# Nanobody design against a bacterial SnoaL-like protein

The target was a bacterial protein containing a SnoaL-like domain, and the sequence used may be just one domain of it.

Target sequence: MLTQEAIKELAIDWYKKLDVHVPMVEVLPLLADAELEMVFPEATVYGYAGFEGWFQRVIRIFFDEVHTVKSVESEISGDKATVKVVVQWEASVWNAPEPFSKRIKCDAFQTWEVKLNDAGKVIISKYIVDGLEYHEGSATL

The binder was a nanobody (VHH), numbered sequentially rather than by an antibody scheme.

Starting nanobody: QVQLVESGGALVQPGGSLRLSCAASGFTVSKYGMRWYRQAPGKEREWVAGMFLGGILISYEDSVKGRFTISRDDARNTVYLQMNSLKPEDTAVYYCNVFGRSKYWGQGTQVTVSS

Co-folded model of the target and the binder:
């Protein structure tokens, strides 16, 4: 059964996995495949293959990532929900051969669609980064 | 207020090249994700290319990889799309868009690839 609590647990689990750069096999169970659509600042990607291309790029670029969930608000209809997420994203990037890395800190505003899969687990079918608001002092690139 | 002005569209032969420009005002292009879209007649607008974090992340839709290059000029606050090896299926109105402010669309610039 799809609940507010299950959706919040999914969000927390998702960002923990992103923070520590888990292997693909550990993150894919949180995502739909055939219907997955993800919108990032630089790309719109589809399915596991599209996500893999994005994920493998970003985990090689960003390090010391910290996602801090600020809010998760959902509107549940049956076994589907629309979810609004506000999460603080911190990450470091080093643009070799620069002498120092740069630190990014912003709030990300996101809209997800989630559903129950055949095993009764909550999975993400749409993942839309709607916008970013940089904190004062954040590196801008 | 955010403004985006696309230019550089033209009629070209297959195999030709064009450089599109997206002049931005009301924000600094290097601080935001910048994306190119295109819309062929009777079709939905589709994402083509994007850049984030000043070009540390750059991505292309599969059909344009290796032919199109997104870039920027911070002094002119302008984003470019260099389009090489153009094909008839690249015919469309091309739009740039700033990520997170997707409600702001310009008029676009027409690219026509025809013999």
């Amino acid at each position: 059964m799809l609940t507010q609590e299950a959706i919040k647990e999914l969000a927390i689990d998702w960002y923990k996995k992103l923070d520590v750069h888990v292997p693909m096999v550990e993150v894919l169970p949180l995502l739909a495949d055939a219907e997955l659509e993800m919108v990032f600042p630089e790309a719109t990607v589809y399915g596991y293959a599209g996500f893999e291309g994005w994920f493998q790029r970003v985990i090689r670029i960003f390090f010391d990532e910290v996602h801090t969930v600020k809010s998760v608000e959902s509107e549940i209809s049956g076994d589907k929900a629309t979810v609004k997420v506000v999460v603080q994203w911190e990450a470091s990037v080093w643009n070799a051969p620069e002498p120092f890395s740069k630190r990014i800190k912003c709030d990300a505003f996101q809209t997800w669609e989630v559903k129950l899969n055949d095993a009764g687990k909550v999975i993400i079918s749409k993942y839309i980064v709607d916008g970013l608001e940089y904190h004062e002092g954040s590196a801008t690139l | 207020q955010v403004q985006l002005v696309e230019s550089g569209g033209a009629l070209v032969q297959p195999g030709g090249s064009l450089r599109l420009s997206c002049a931005a005002s009301g924000f600094t292009v290097s601080k935001y994700g910048m994306r190119w879209y295109r819309q062929a007649p009777g079709k939905e607008r589709e994402w083509v290319a994007g850049m984030f974090l000043g070009g540390i992340l750059i991505s292309y839709e599969d059909s344009v990889k290796g032919r199109f290059t997104i870039s920027r000029d911070d002094a002119r606050n302008t984003v470019y799309l260099q389009m090489n090896s153009l094909k008839p299926e690249d015919t469309a109105v091309y739009y740039c868009n700033v990520f997170g402010r997707s409600k702001y669309w310009g008029q676009g610039t027409q690219v026509t690839v025809s013999s």

The site on the target included the stretch from Val39 to Thr44, a helical patch around Arg57 and Ile61, the strand from Val129 to Tyr134, and the C-terminal Thr140 and Leu141. All structures and effects on binding were computed by a predictive model, not measured.

## 1. I56L

Ile56 in the binder's CDR2 packed against target Ile61, Val93 and Leu141. Swapping in I56L gave a much weaker predicted binder. The leucine kept only Ile61, the pose shifted, and binder Arg35 lost its hydrogen bond to target Thr44. Moving the side chain's branch point may have unsettled this particular pose.

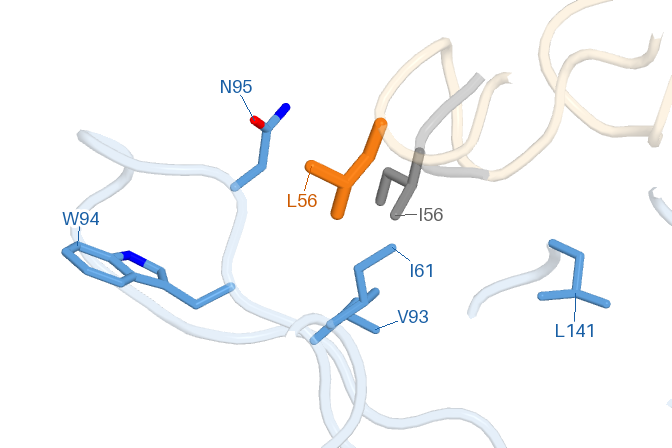
I56L near target Ile61, Val93 and Leu141, with the old side chain in gray, the new one in orange and target residues in blue. Each close-up shows one of several predicted models, with close polar atoms joined by dashes; a bond that most other predictions lack is treated as absent in the text.

## 2. G50H

Binder Gly50, in CDR2, only grazed target Glu42. The G50H change badly hurt predicted binding. The model could no longer place the nanobody with confidence, probably because there was no room for a ring here.

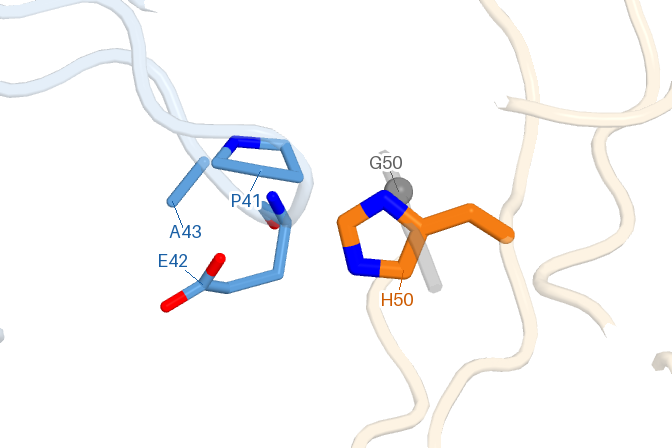
G50H beside target Pro41, Glu42 and Ala43.

## 3. F52Y+F99Y

Binder Phe52 (CDR2) lay against target Pro41 and Leu132, and binder Phe99 (CDR3) against target Phe40, Pro41, Val129 and Asp130. For F52Y+F99Y, the model expected binding to fall sharply. No reliable pose emerged. Either added hydroxyl could have been crowded or buried without a partner.

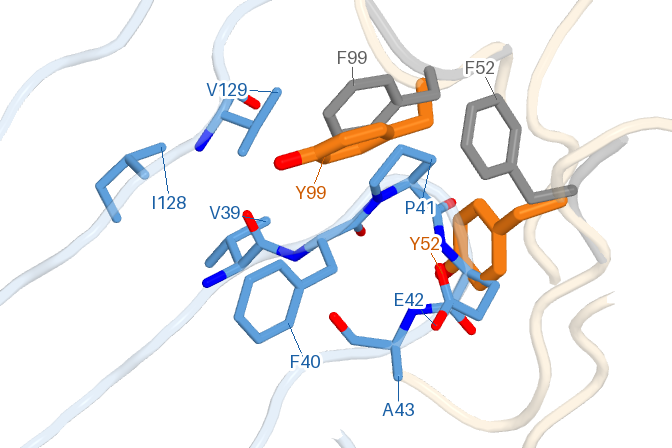
F52Y+F99Y overlaid on the earlier pose, near target Phe40, Pro41 and Val129.

## 4. F52M+F99T

The same binder phenylalanines both covered target Pro41. F52M+F99T was expected to lower affinity greatly. Both replacements still touched Pro41, and binder Thr99 hydrogen-bonded to its backbone, but their other packing was gone. The new polar contact apparently could not make up for the lost hydrophobic surface.

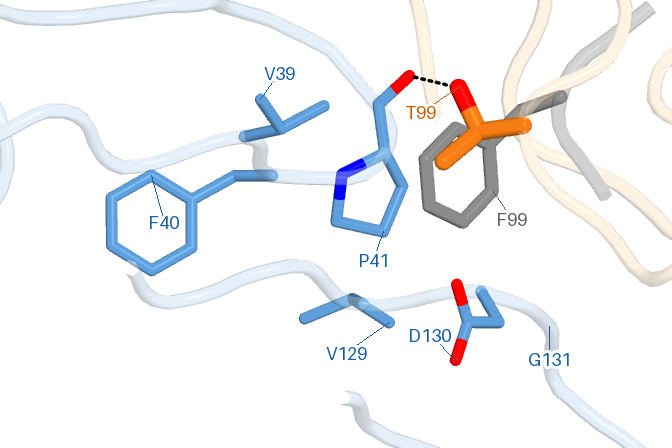
F99T among target Phe40, Pro41, Val129 and Asp130.

## 5. S102R+K103N

Binder Ser102 and Lys103, in CDR3, had no lasting contact with the target. Swapping in S102R+K103N gave a stronger predicted binder, which became the best design so far.

Arg102 still made no stable contact, and Asn103 only brushed target Asp130, but their neighbours changed. Binder Phe99 gave up target Phe40 and gained Leu132, binder Gly100 formed a backbone hydrogen bond with target Leu132, and binder Arg101 packed on target Glu133. The pair probably acted indirectly, settling CDR3 along the target strand.

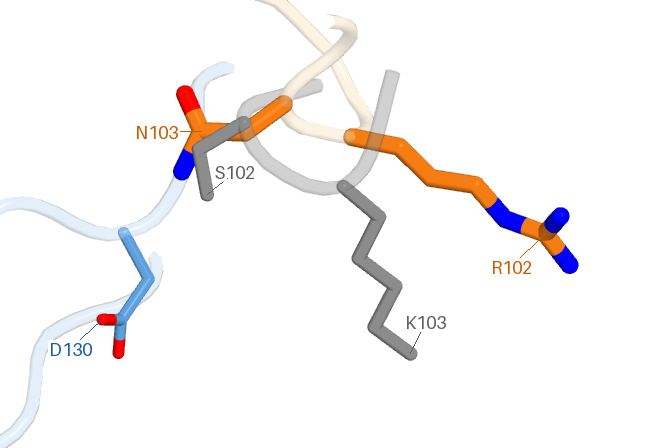
S102R+K103N near target Asp130, with the old binder overlaid on the new pose.

## 6. I56L+F99L+G100Q

Binder Ile56 now touched target Ile61 and Leu141. Binder Phe99 covered target Pro41 and Val129 through Leu132, and binder Gly100 paired with the Leu132 backbone. The I56L+F99L+G100Q change was about neutral for predicted binding and was not kept. Leu56 made only glancing contacts, Leu99 packed on target Pro41 and Gly131, and Gln100 preserved the backbone bond. Opposing effects may have cancelled.

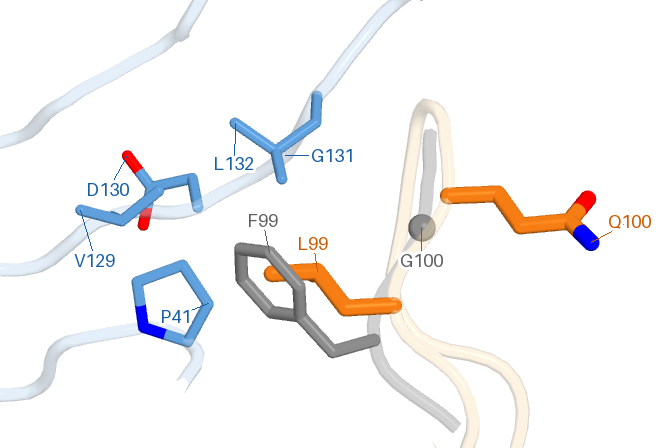
F99L and G100Q beside target Pro41, Gly131 and Leu132.

## 7. F99L

Binder Phe99 sat between target Pro41 and the Val129 to Leu132 strand. For F99L alone, the model expected binding to rise, and the mutation was carried forward. Leucine retained all the ring's partners, while binder Phe52 gained target Trp89. A smaller hydrophobic side chain probably fitted this space more comfortably. The result also suggested that I56L+G100Q had offset the gain in trial 6.

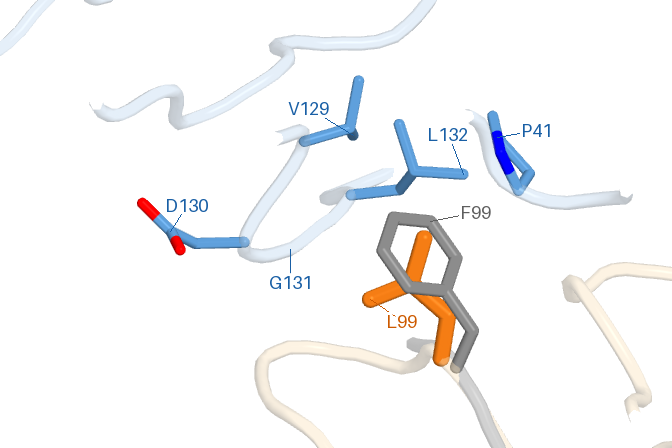
F99L between target Pro41 and the strand from Val129 to Leu132.

## 8. R101L

Binder Arg101, in CDR3, packed on target Phe109 and Glu133 and formed a salt bridge with the latter. R101L was expected to reduce affinity severely. Leucine found no stable partner, the pose moved, and binder Lys31 and Tyr32 came off target Tyr134. The arginine's reach and positive charge had probably anchored this side of the interface.

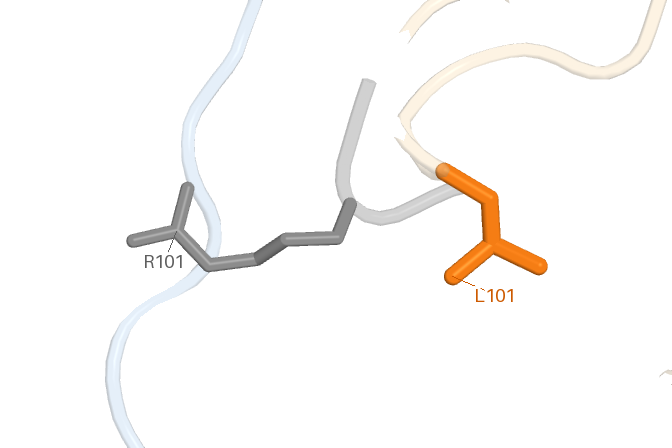
R101L with the old binder overlaid on the new pose, and no target residue close enough to draw.

## 9. G50K+L99Q

Binder Gly50 lay just beside target Glu42, and binder Leu99 packed between target Pro41 and the strand. Swapping in G50K+L99Q gave a far weaker predicted binder. Its placement was uncertain, even though a lysine near a glutamate might look attractive. Crowding at position 50, a polar amide at position 99, or both could have been responsible.

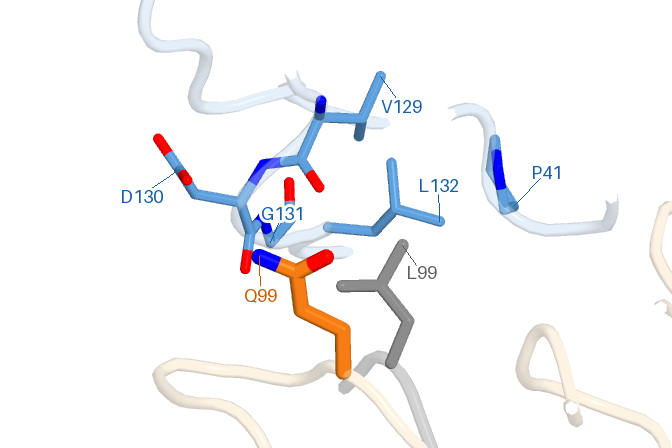
L99Q overlaid on the earlier pose, near target Pro41, Val129 and Leu132.

## 10. L57F

Binder Leu57, in CDR2, nestled among target Glu42, Arg57, Val58, Ile61 and Phe62. The L57F change strongly hurt predicted binding. Phenylalanine lost target Val58 and Phe62, and binder Lys31 left target Tyr134. The rigid ring was probably too bulky to sit as deeply in this hydrophobic patch.

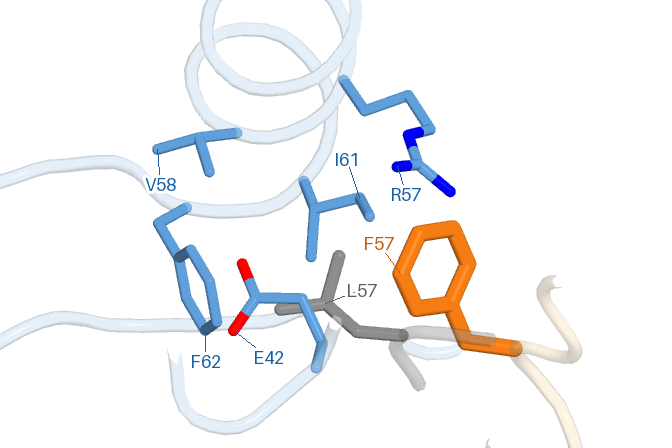
L57F among target Glu42, Arg57, Val58, Ile61 and Phe62.

## 11. R102K

Binder Arg102 by now lightly touched target Asp130 and Gly131. For R102K, the model expected binding to hold, and the best design so far kept its arginine. Lysine made the same faint contacts, although binder Arg101 lost target Phe109. This peripheral position seemed to accept either long, positive side chain.

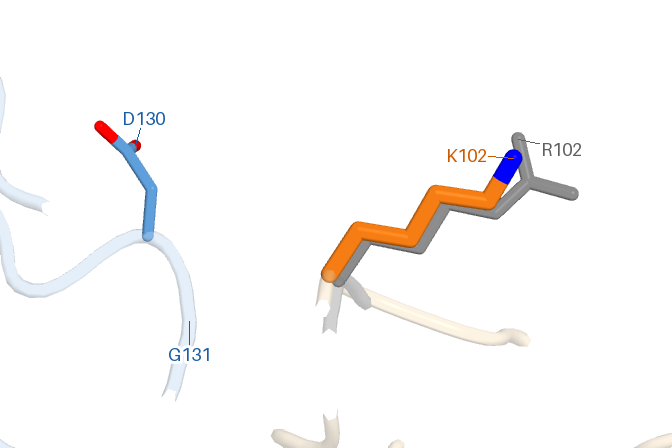
R102K beside target Asp130 and Gly131.

## 12. Y32R+L53F+G100T

Binder Tyr32 (CDR1) rested on target Tyr134, and binder Leu53 (CDR2) on target Phe62, Ile104 and Leu141. Binder Gly100 bonded to the backbone of target Leu132. Y32R+L53F+G100T was expected to lower affinity substantially.

Phe53 added target Trp89 and Thr100 kept the backbone bond, but Arg32 scarcely reached target Tyr134, and binder Lys31 lost it too. Weaker packing on that tyrosine was a plausible cause, though none of these mutations was tested alone.

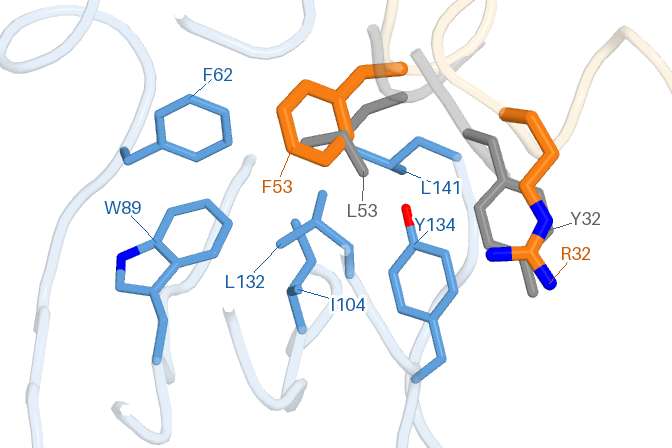
Y32R and L53F near target Phe62, Trp89, Tyr134 and Leu141.

## 13. S30E+F52T+R101K

Binder Ser30 (CDR1) hydrogen-bonded to the backbone of target Leu141. Binder Phe52 packed on target Pro41, Trp89 and Leu132, and binder Arg101 held target Phe109 and Glu133. Swapping in S30E+F52T+R101K left a much weaker predicted binder.

Glu30 made no lasting contact, and Thr52 traded the ring's partners for target Leu141. Lys101 kept the salt bridge but not the packing. Any of these losses could have contributed.

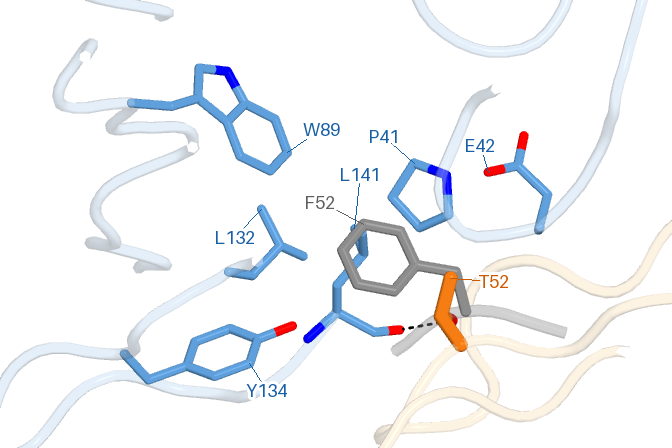
F52T amid target Pro41, Trp89, Leu132 and Leu141.

## 14. G50A

Binder Gly50 made only slight contact with target Glu42. The G50A change hurt predicted binding heavily. Alanine did pack on Glu42, but binder Arg35 lost its hydrogen bond to the backbone of target Phe40 and its packing on Pro41. Even a methyl group seemed to prop the surfaces apart, consistent with the histidine and lysine variants.

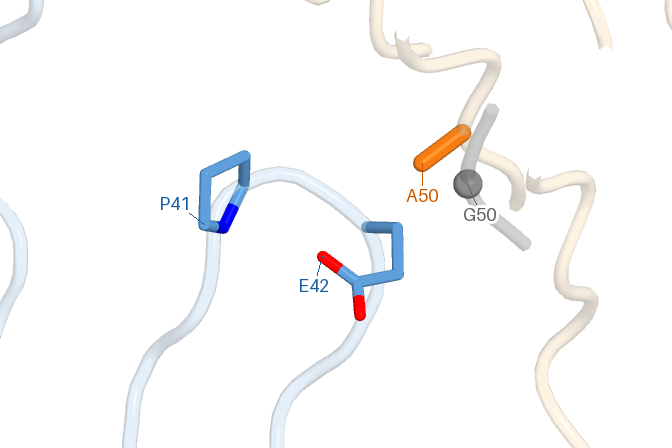
G50A next to target Pro41 and Glu42.

## 15. G33A+I56L+G100Q

Binder Gly33 (CDR1) grazed target Pro41, binder Ile56 touched target Ile61, Val93 and Asn95, and binder Gly100 paired with target Leu132. For G33A+I56L+G100Q, the model expected binding to rise, and all three were carried forward.

Ala33 packed on Pro41, Leu56 kept only Ile61, and Gln100 retained the backbone bond. The gain came despite binder Lys31 losing target Tyr134. This sequence differed from the trial 6 variant only by G33A, pointing to the alanine, whose methyl probably filled a small gap against the proline. The large penalty for I56L in trial 1 apparently depended on its context.

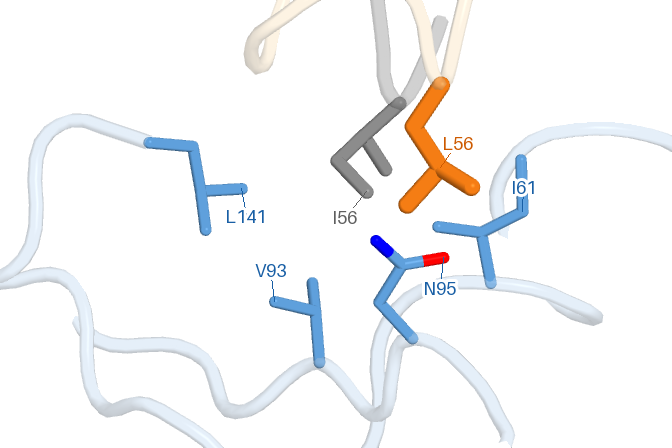
I56L near target Ile61, Val93 and Asn95.

## 16. R35W+F52Y+L99S

Binder Arg35 (CDR1) hydrogen-bonded to the backbone of target Phe40 and Pro41, while binder Phe52 and Leu99 both packed on target Pro41 and Leu132. R35W+F52Y+L99S was expected to cut affinity sharply. The model found no dependable arrangement for the complex. Polar anchoring and hydrophobic packing around Pro41 had been altered together, so their effects could not be separated.

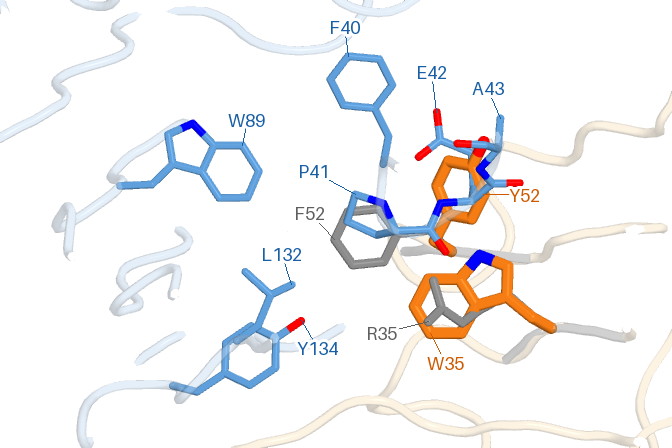
R35W and F52Y overlaid on the earlier pose, near target Phe40, Pro41 and Leu132.

## 17. G54R

Binder Gly54, in CDR2, just reached target Leu141. Swapping in G54R left predicted binding about level with the best design so far, and it was not adopted. Arginine packed on Leu141 and hydrogen-bonded to its backbone. Such contacts with a possibly mobile chain end may have been worth little.

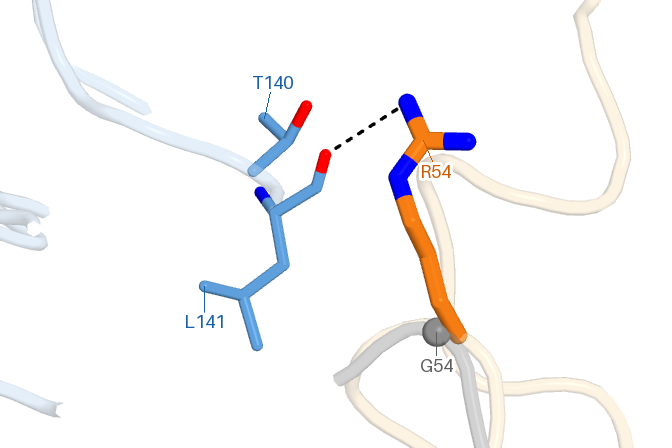
G54R beside target Thr140 and Leu141.

## The best design

The overall best came from trial 15 and carried G33A+I56L+F99L+G100Q+S102R+K103N. It was predicted to bind far better than the starting nanobody, with a confidently modelled interface.

Final nanobody: QVQLVESGGALVQPGGSLRLSCAASGFTVSKYAMRWYRQAPGKEREWVAGMFLGGLLISYEDSVKGRFTISRDDARNTVYLQMNSLKPEDTAVYYCNVLQRRNYWGQGTQVTVSS

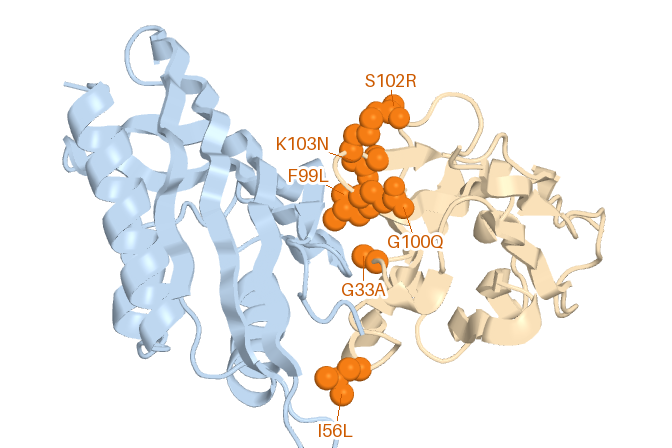
The final complex, with the target in pale blue, the binder in pale orange and side chains that differ from the start as orange spheres.

## What the target wants from a binder

The predictions favored close hydrophobic packing around target Pro41, from binder Ala33, Phe52 and Leu99, with binder Arg35 bonding to the neighbouring target backbone. Beside this, binder framework residue Trp47 covered target Glu42 to Thr44. On the helical side, they favored leucine at binder position 57, supported by binder Leu53 on target Phe62 and a hydrogen bond from binder Ser59 to target Arg57.

Along the target strand, the preferred design paired its CDR3 backbone with target Leu132. It used binder Arg101 for both charge and packing at target Glu133, and kept binder Tyr32 on target Tyr134. Binder positions 54, 100 and 102 appeared more tolerant of change.

The predictions argued against replacing binder Gly50, putting a ring at position 57, or trading Arg101 for a neutral hydrophobe. Variants that replaced binder Phe52 or made position 99 polar also fared poorly, though always alongside other mutations. Added contacts were not enough in themselves, and the predictions favored side chains sized to preserve the packing around them.